Engineer: The target is a cupin domain-containing protein from Acidobacteriota: MSSLPRLYQWDEIALEKVTEMVARKVVVGDREMLAQVYLKQGTLVPLHEHESEQMTYVLQGALRFLVDGEELTVREGEVLRIPGHRAHQVVALEDTFVLGVFSPVRNAVTA

The starting nanobody, numbered sequentially like the target, is: DVQLQASGGGSVQAGGSLRLSCVASQNISSLGLMGWYRQVPGSQRERVALIFDDITSYAGSVEGRFTISRDNAKNSIYLQMNNLKPEDSAVYYCRAINLQSYWGQGTQVTVSS

Folding the sequences together gives this model.
Amino acid sequence: MSSLPRLYQWDEIALEKVTEMVARKVVVGDREMLAQVYLKQGTLVPLHEHESEQMTYVLQGALRFLVDGEELTVREGEVLRIPGHRAHQVVALEDTFVLGVFSPVRNAVTA
Amino acid sequence: DVQLQASGGGSVQAGGSLRLSCVASQNISSLGLMGWYRQVPGSQRERVALIFDDITSYAGSVEGRFTISRDNAKNSIYLQMNNLKPEDSAVYYCRAINLQSYWGQGTQVTVSS
Repeated sequence: MSSLPRLYQWDEIALEKVTEMVARKVVVGDREMLAQVYLKQGTLVPLHEHESEQMTYVLQGALRFLVDGEELTVREGEVLRIPGHRAHQVVALEDTFVLGVFSPVRNAVTA
Repeated sequence: DVQLQASGGGSVQAGGSLRLSCVASQNISSLGLMGWYRQVPGSQRERVALIFDDITSYAGSVEGRFTISRDNAKNSIYLQMNNLKPEDSAVYYCRAINLQSYWGQGTQVTVSS
């Protein structure tokens, strides 16, 4: 019974305000998670890394990543894949809304 | 597909107010980010206001004058525009973003000095 299909509706998932500048809603499966993330312009997500491979799909706005010593700007309609354990820093260049995909499931230690 | 219908545009003198409405074809509580954009001829669309759950975001040029709101029961979002200025004249579009973007038809706002 624990493996039954589950339908999630984003509007029924509680919004978590991680900081004054970052809010998210998450759906957690066994092997992956989805996150809707809002980042207010100027948000700095400090340099960090995690086990999970990350795909960041920018739905509105723009993020500047620092990965492997390079700056990469990800804009509306673009996706950045970051392999697991790869350190990265992020700055929101404008108010930004993203869909994040993580595998395996990521601990929510950092936003 | 999501269909959005924007209305409420018109002509008004500077200092006046207008309220735009955008009605969605499905339950807007299941839509992610929604908002209003505007465009003058020859320019790109610019963000005016966004709403995500209870979080709102405004372009600096309209902050304090415009208010975005949502009424889930009427499947609608609204833009209350106060203290309008000639530079607010544009075609205003509503937008819904989930995994893809949906745009409404534009509604013209004209502010005369």

Analyst: All structures and binding outcomes here are predicted from modeled complexes, not measured.

Engineer: The first step is Phe52Tyr + Arg95Gly. The binder's Phe52 packs against target Leu15, Gln36, Tyr38 and Phe97, while its Arg95 bonds to target Gln60 and Glu76. Verdict?

Analyst: Predicted detrimental, with no reliable pose. Glycine gives up a hydrogen bond and a salt bridge, but either edit could be responsible.

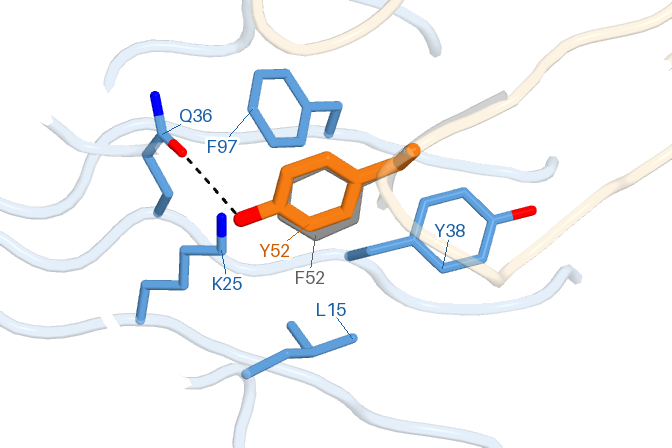
Phe52Tyr beside target Leu15, Gln36, Tyr38 and Phe97, with old side chains gray, new ones orange and target residues blue. Here and below, any dashes link polar atoms that lie close in one sampled model; only those that persist from model to model count as bonds in the text.

Engineer: What does Ser30Tyr + Ser57Thr + Ile97Leu + Leu99Phe do to affinity? Ser30 has no steady partner, Ser57 hydrogen-bonds to target Tyr38 and Asp95, Ile97 meets target Leu59, and Leu99 grazes the target's Tyr57 and Leu99.

Analyst: It lowers predicted affinity. The placement is uncertain, so contacts cannot explain why.

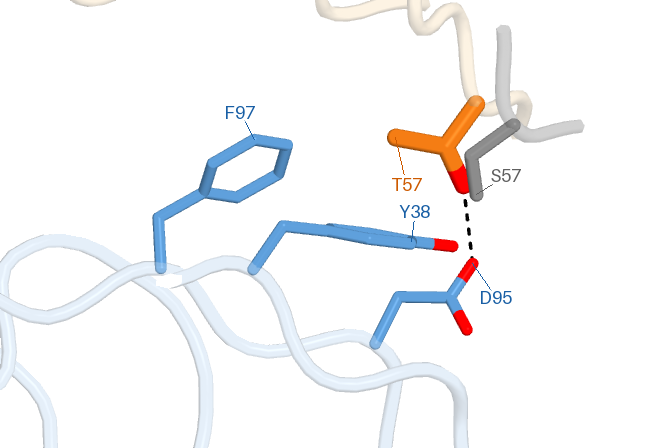
Ser57Thr near target Tyr38, Asp95 and Phe97.

Engineer: How does Ser29Arg + Gly32Trp + Leu99Glu stack up? Ser29 hydrogen-bonds to target Asp11, Gly32 skims target Gln36, and Leu99 has those same light contacts.

Analyst: Far behind the starting design in predicted binding, with no trustworthy pose to interpret.

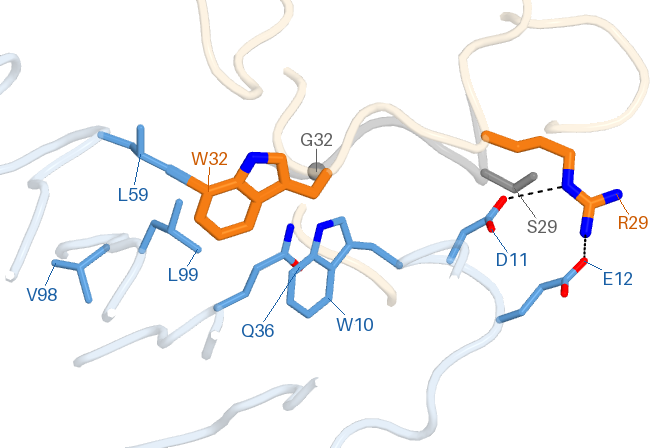
Ser29Arg + Gly32Trp amid target Trp10, Asp11, Gln36 and Leu99.

Engineer: Verdict on just Ser29Arg + Gly32Trp, from the same start?

Analyst: Strongly beneficial in the prediction, and it becomes the current lead. Arg29 forms a salt bridge with target Asp11. Trp32 packs on target Trp10, Gln36 and Leu99, probably filling space glycine leaves empty. This also isolates Leu99Glu as the previous step's problem, plausibly because it brings a charge to a hydrophobic patch.

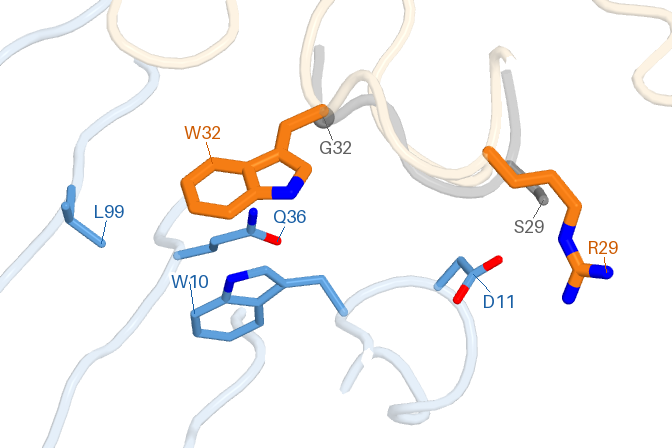
Gly32Trp + Ser29Arg with target Trp10, Asp11, Gln36 and Leu99.

Engineer: What does Trp32His + Asp53Tyr + Arg95Asn do? Trp32 has those new contacts, Asp53 touches target Leu15 and pairs with Lys25, and Arg95 holds target Gln60 and Glu76.

Analyst: Predicted affinity holds steady, so the current lead stays. Asn95 only brushes target Gln60, but His32 and Tyr53 both hydrogen-bond to target Gln36, perhaps offsetting the lost salt bridges.

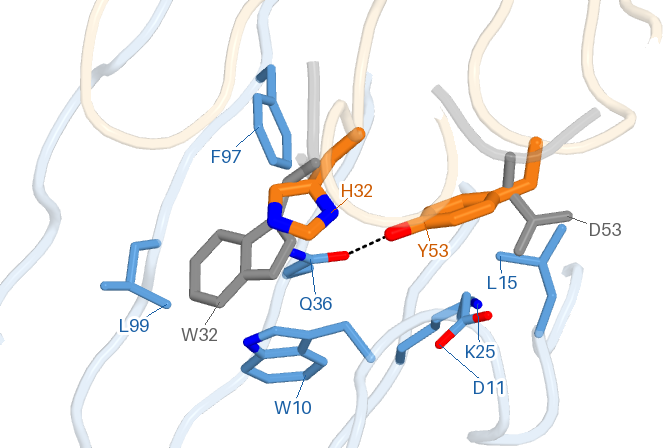
Trp32His + Asp53Tyr around target Trp10, Leu15, Lys25 and Gln36.

Engineer: How does Ile55Gln + Arg95Lys + Ile97Gln compare? Ile55 rests on target Leu15, Ala23 and Tyr38, Arg95 bonds as before, and Ile97 grazes target Leu59 and Gln60.

Analyst: Far behind in predicted binding, without a dependable pose. Polar glutamine may suit the greasy surroundings of binder position 55 poorly.

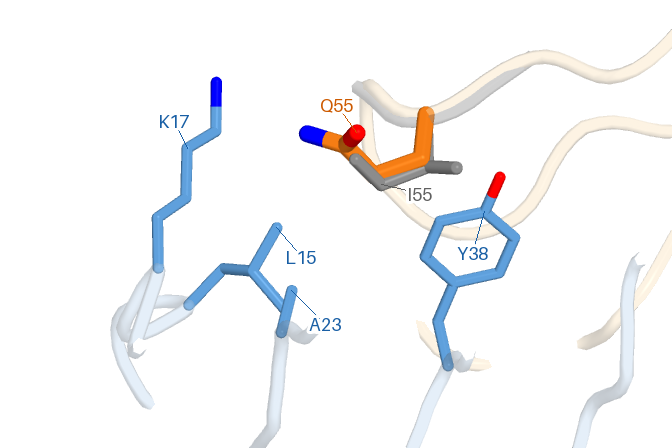
Ile55Gln, overlaid on the earlier pose, near target Leu15, Ala23 and Tyr38.

Engineer: Verdict on Leu50Phe + Phe52Tyr + Ile97Gly? Leu50 touches target Gln60 and Phe97, Phe52 lies against target Leu15, Gln36, Tyr38 and Phe97, and Ile97 makes only glancing contact.

Analyst: Predicted beneficial, and all three carry forward. Phe50 spans target Tyr38, Gln60 and Asp95. Tyr52 keeps the ring's packing and adds a hydrogen bond to target Gln36. Gly97 has no steady partner, so the aromatics are the likelier source of the gain.

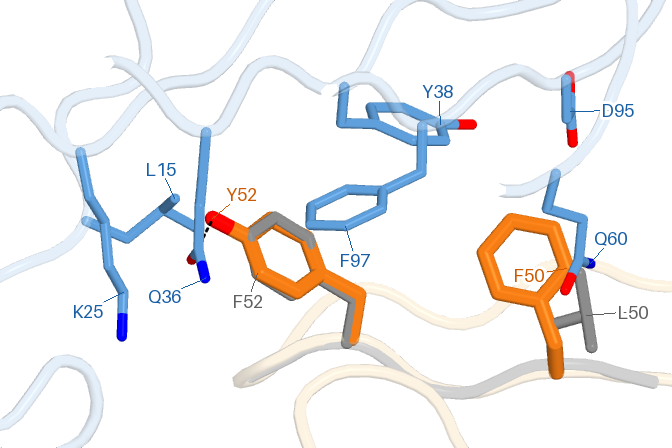
Phe52Tyr + Leu50Phe with target Gln36, Tyr38, Gln60, Asp95 and Phe97.

Engineer: What does Phe50Tyr + Asp54Leu do? Phe50 has that new packing, and Asp54 pairs with target Lys17.

Analyst: It sharply lowers predicted affinity, leaving no clear pose. Leucine cannot make the salt bridge, and the added hydroxyl may fit badly.

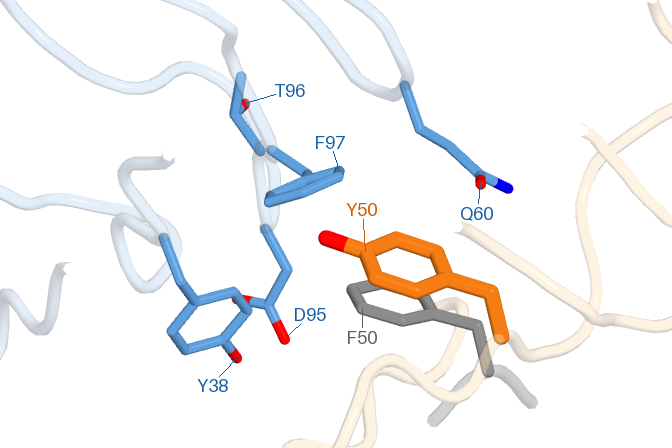
Phe50Tyr beside target Tyr38, Gln60 and Asp95.

Engineer: How does Arg29His + Leu99Phe stack up? Arg29 pairs with target Asp11, and the binder's Leu99 sits on target Tyr57 and Leu59.

Analyst: Far behind in the prediction. His29 hardly reaches target Asp11, and Phe99 trades target Leu59 for target Leu99. Either change could matter.

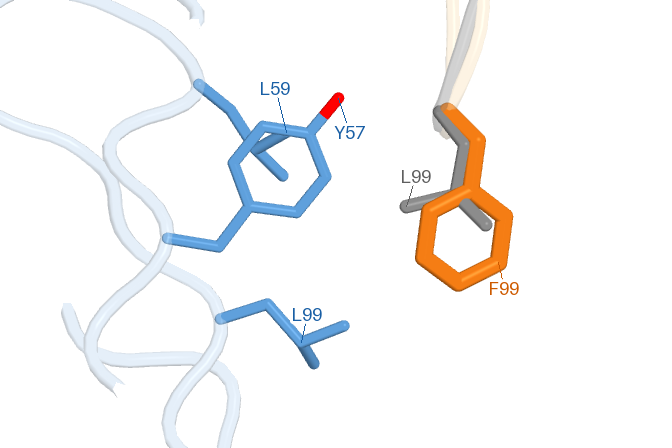
Leu99Phe near the target's Tyr57, Leu59 and Leu99.

Engineer: Verdict on Trp32Ile + Phe50Leu? Trp32 now covers target Trp10, Leu59 and Phe97, and Phe50 covers target Tyr38, Gln60 and Asp95.

Analyst: Predicted strongly detrimental. Ile32 swaps target Leu59 for Gln36, while Leu50 retains only target Asp95. The smaller side chains probably fill this surface less well.

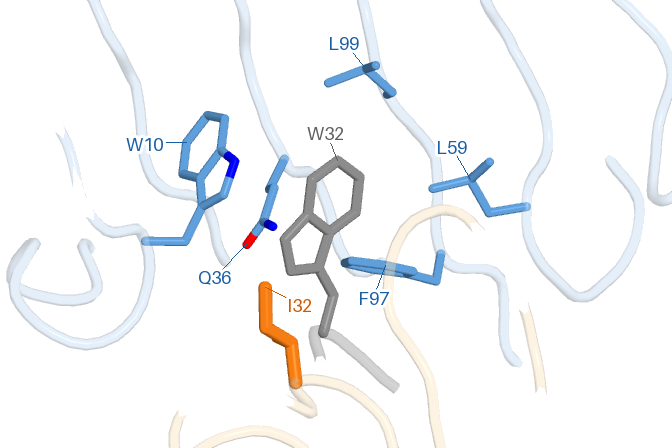
Trp32Ile among target Trp10, Gln36, Leu59 and Phe97.

Engineer: What does Tyr52Val + Asn98Ala do? Tyr52 packs on target Leu15, Tyr38 and Phe97 and bonds to Gln36. Asn98 skims target Leu59.

Analyst: Predicted affinity falls steeply, and the pose is unresolved. Valine lacks both the ring and the hydroxyl, making it the likelier cause.

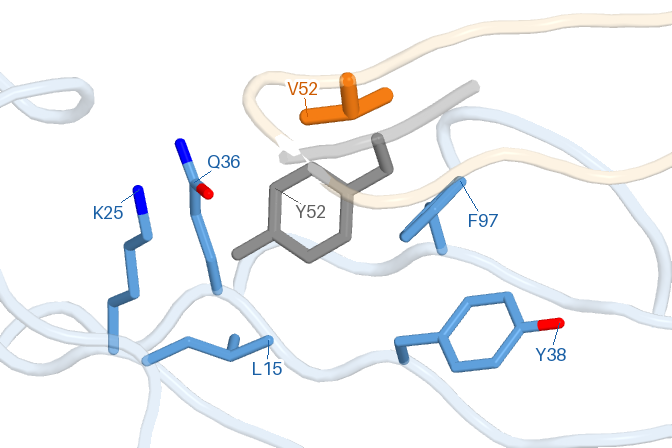
Tyr52Val with target Leu15, Gln36, Tyr38 and Phe97.

Engineer: How does Asp53Tyr + Ile55Val compare? Asp53 pairs with target Lys25, Ile55 touches target Tyr38, and both meet target Leu15.

Analyst: Far behind in predicted binding. Tyr53 lies against target Asp11 and Lys25 without a salt bridge, and Val55 keeps only target Tyr38. Both leave target Leu15, which may be the difference from the earlier, tolerated Tyr53 variant.

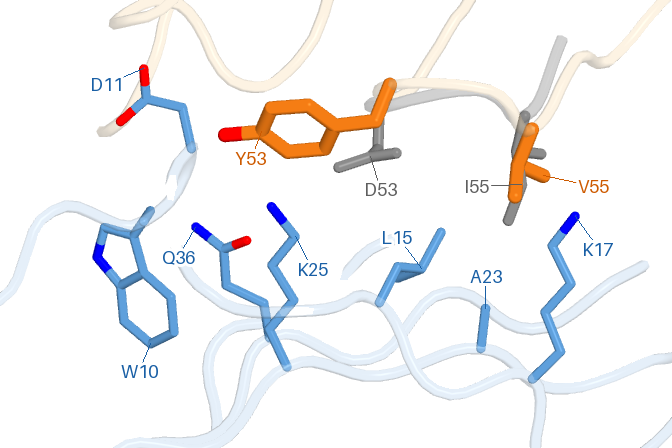
Asp53Tyr + Ile55Val near target Asp11, Leu15 and Lys25.

Engineer: Verdict on Trp32Val + Phe50Asn + Tyr52Asp? Those three rings cover the target surface around Trp10, Tyr38 and Phe97.

Analyst: Strongly detrimental in the prediction, with no credible pose. Small or polar replacements presumably cannot reproduce that broad packing.

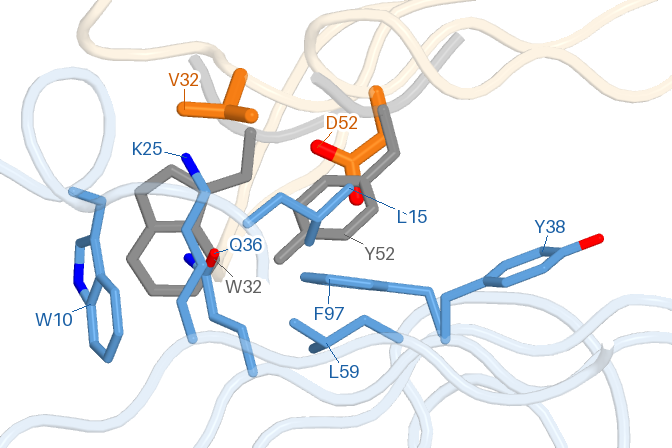
Tyr52Asp + Trp32Val, overlaid on the earlier pose, with target Trp10, Leu15, Tyr38 and Phe97.

Engineer: What does Arg29Tyr + Ser30Arg + Gly97Ile + Gln100Leu do? Arg29 pairs with target Asp11, and the others have no steady contact.

Analyst: It raises predicted affinity, giving a new current lead. Tyr29 packs on target Asp11, so that salt bridge is dispensable here. Arg30 brushes target Gln9, and Leu100 has no lasting partner. Ile97 packs on target Leu59, and the binder's Arg95 regains a hydrogen bond to target Gln60. Those contacts may help, though no edit is isolated.

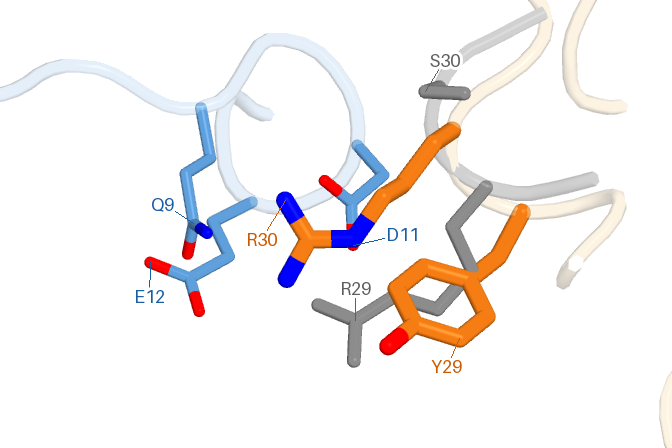
Arg29Tyr + Ser30Arg beside target Gln9, Asp11 and Glu12.

Engineer: How does Tyr29Asp + Phe50Tyr + Asp53Ser + Arg95Thr stack up? Their main target partners are Asp11, Tyr38, Lys25 and Glu76, respectively.

Analyst: Far behind in the prediction, with the placement unsettled. Two salt-bridging side chains go, and Asp29 could repel target Asp11.

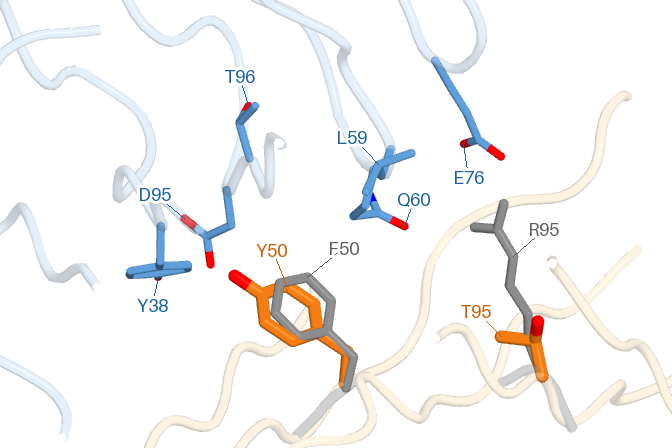
Phe50Tyr + Arg95Thr, overlaid on the earlier pose, near target Tyr38, Gln60, Glu76 and Asp95.

Engineer: Verdict on Ser57Phe + Leu99Tyr? The binder's Ser57 hydrogen-bonds to target Asp95, and its Leu99 packs on target Tyr57.

Analyst: Predicted strongly detrimental. Phe57 touches target Asp95 but cannot bond to it, and Tyr99 replaces packing with a backbone hydrogen bond to target Tyr57. The rings may be too bulky here.

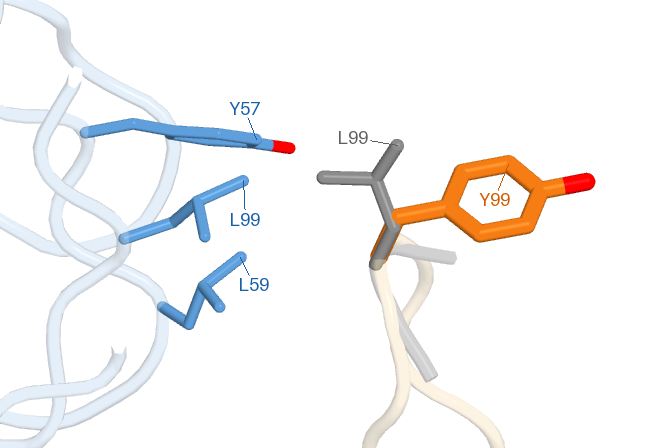
Leu99Tyr with the target's Tyr57, Leu59 and Leu99.

Engineer: What about Ser57Asn + Leu99Met, replacing the same residues?

Analyst: Predicted affinity drops sharply. Asn57 bonds to target Tyr38 and Asp95, and Met99 packs on target Tyr57 and Leu99, so local contacts don't explain it. Elsewhere, the binder's Tyr37, Phe50 and Arg95 each lose an interaction with target Gln60, which may be the cost.

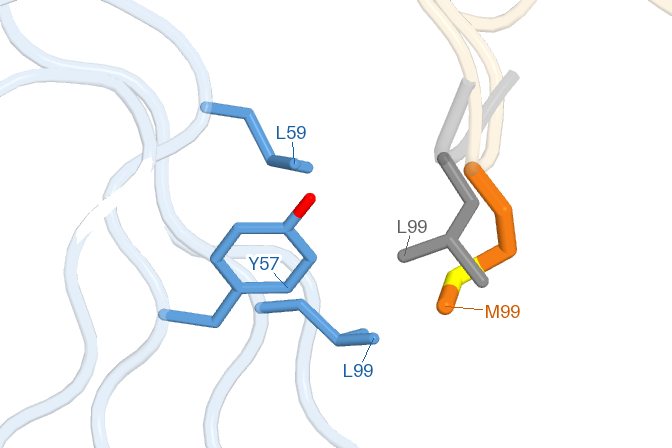
Leu99Met beside the target's Tyr57, Leu59 and Leu99.

Engineer: How does Tyr29Leu + Asp53Pro + Ile55Thr + Tyr58Lys compare? Tyr29 meets target Asp11, Asp53 and Ile55 share target Leu15, and Tyr58 grazes target Asp95.

Analyst: Far behind in predicted binding, with no convincing pose. Proline might distort CDR2 as well as removing the salt bridge to target Lys25, and threonine offers less hydrophobic surface.

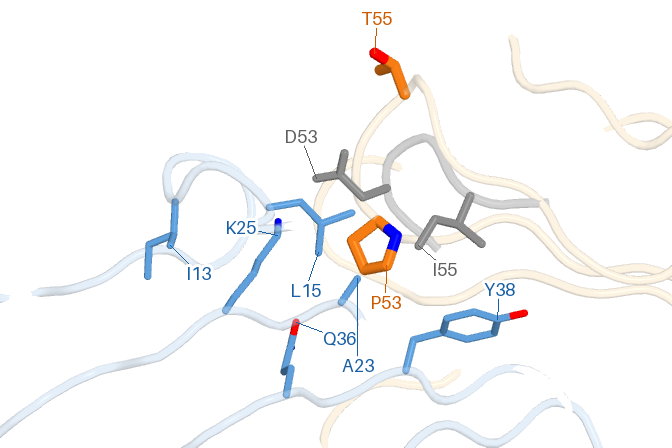
Asp53Pro + Ile55Thr, overlaid on the earlier pose, near target Leu15, Lys25 and Tyr38.

Engineer: Verdict on Asp54Lys + Leu99Lys? Asp54 pairs with target Lys17, and Leu99 rests on target Tyr57.

Analyst: Predicted detrimental. Lys54 loses steady contact, plausibly repelled by target Lys17, and Lys99 only skims target Tyr57 and Leu59.

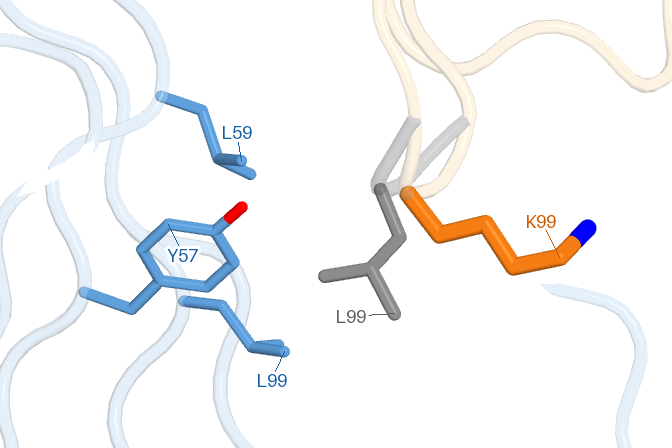
Leu99Lys near the target's Tyr57, Leu59 and Leu99.

Engineer: Which design is best overall?

Analyst: The one carrying Ser29Tyr + Ser30Arg + Gly32Trp + Leu50Phe + Phe52Tyr + Gln100Leu. It has a confidently modeled interface and is predicted to bind far better than the start: DVQLQASGGGSVQAGGSLRLSCVASQNIYRLWLMGWYRQVPGSQRERVAFIYDDITSYAGSVEGRFTISRDNAKNSIYLQMNNLKPEDSAVYYCRAINLLSYWGQGTQVTVSS

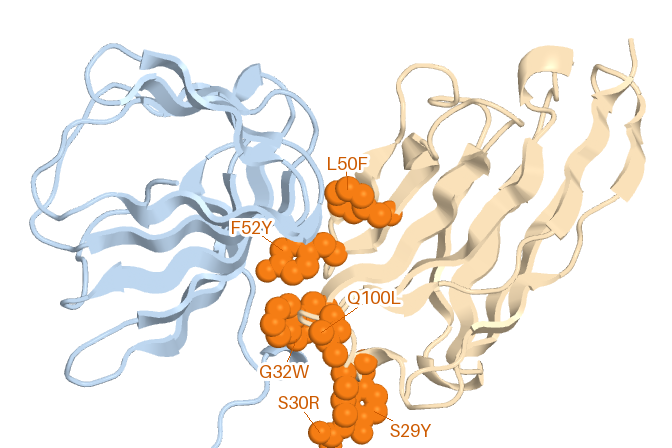
The whole final complex, with the target pale blue, the binder pale orange and side chains that differ from the start as orange spheres.

Engineer: What does this target want from a binder?

Analyst: The predictions favor aromatic rings at binder positions 32, 50 and 52, covering target Trp10, Leu15, Tyr38 and Phe97, with Tyr52 also bonding to target Gln36. Around them, they favor hydrophobic Ile55, Ile97 and Leu99, a small polar Ser57 facing target Asp95, and tyrosine or arginine at 29 against target Asp11.

The best design also pairs Asp53 with target Lys25, Asp54 with target Lys17 and Arg95 with target Glu76, although one variant does without the first and last at no predicted cost. Its Tyr37 and Arg95 both bond to target Gln60.

The clearest thing to avoid is glutamate at binder position 99. On evidence from combined edits, the predictions also disfavor small aliphatic or polar replacements for the central rings, tyrosine at 50, and substitutions for Asp54, Ile55, Ser57 or Leu99.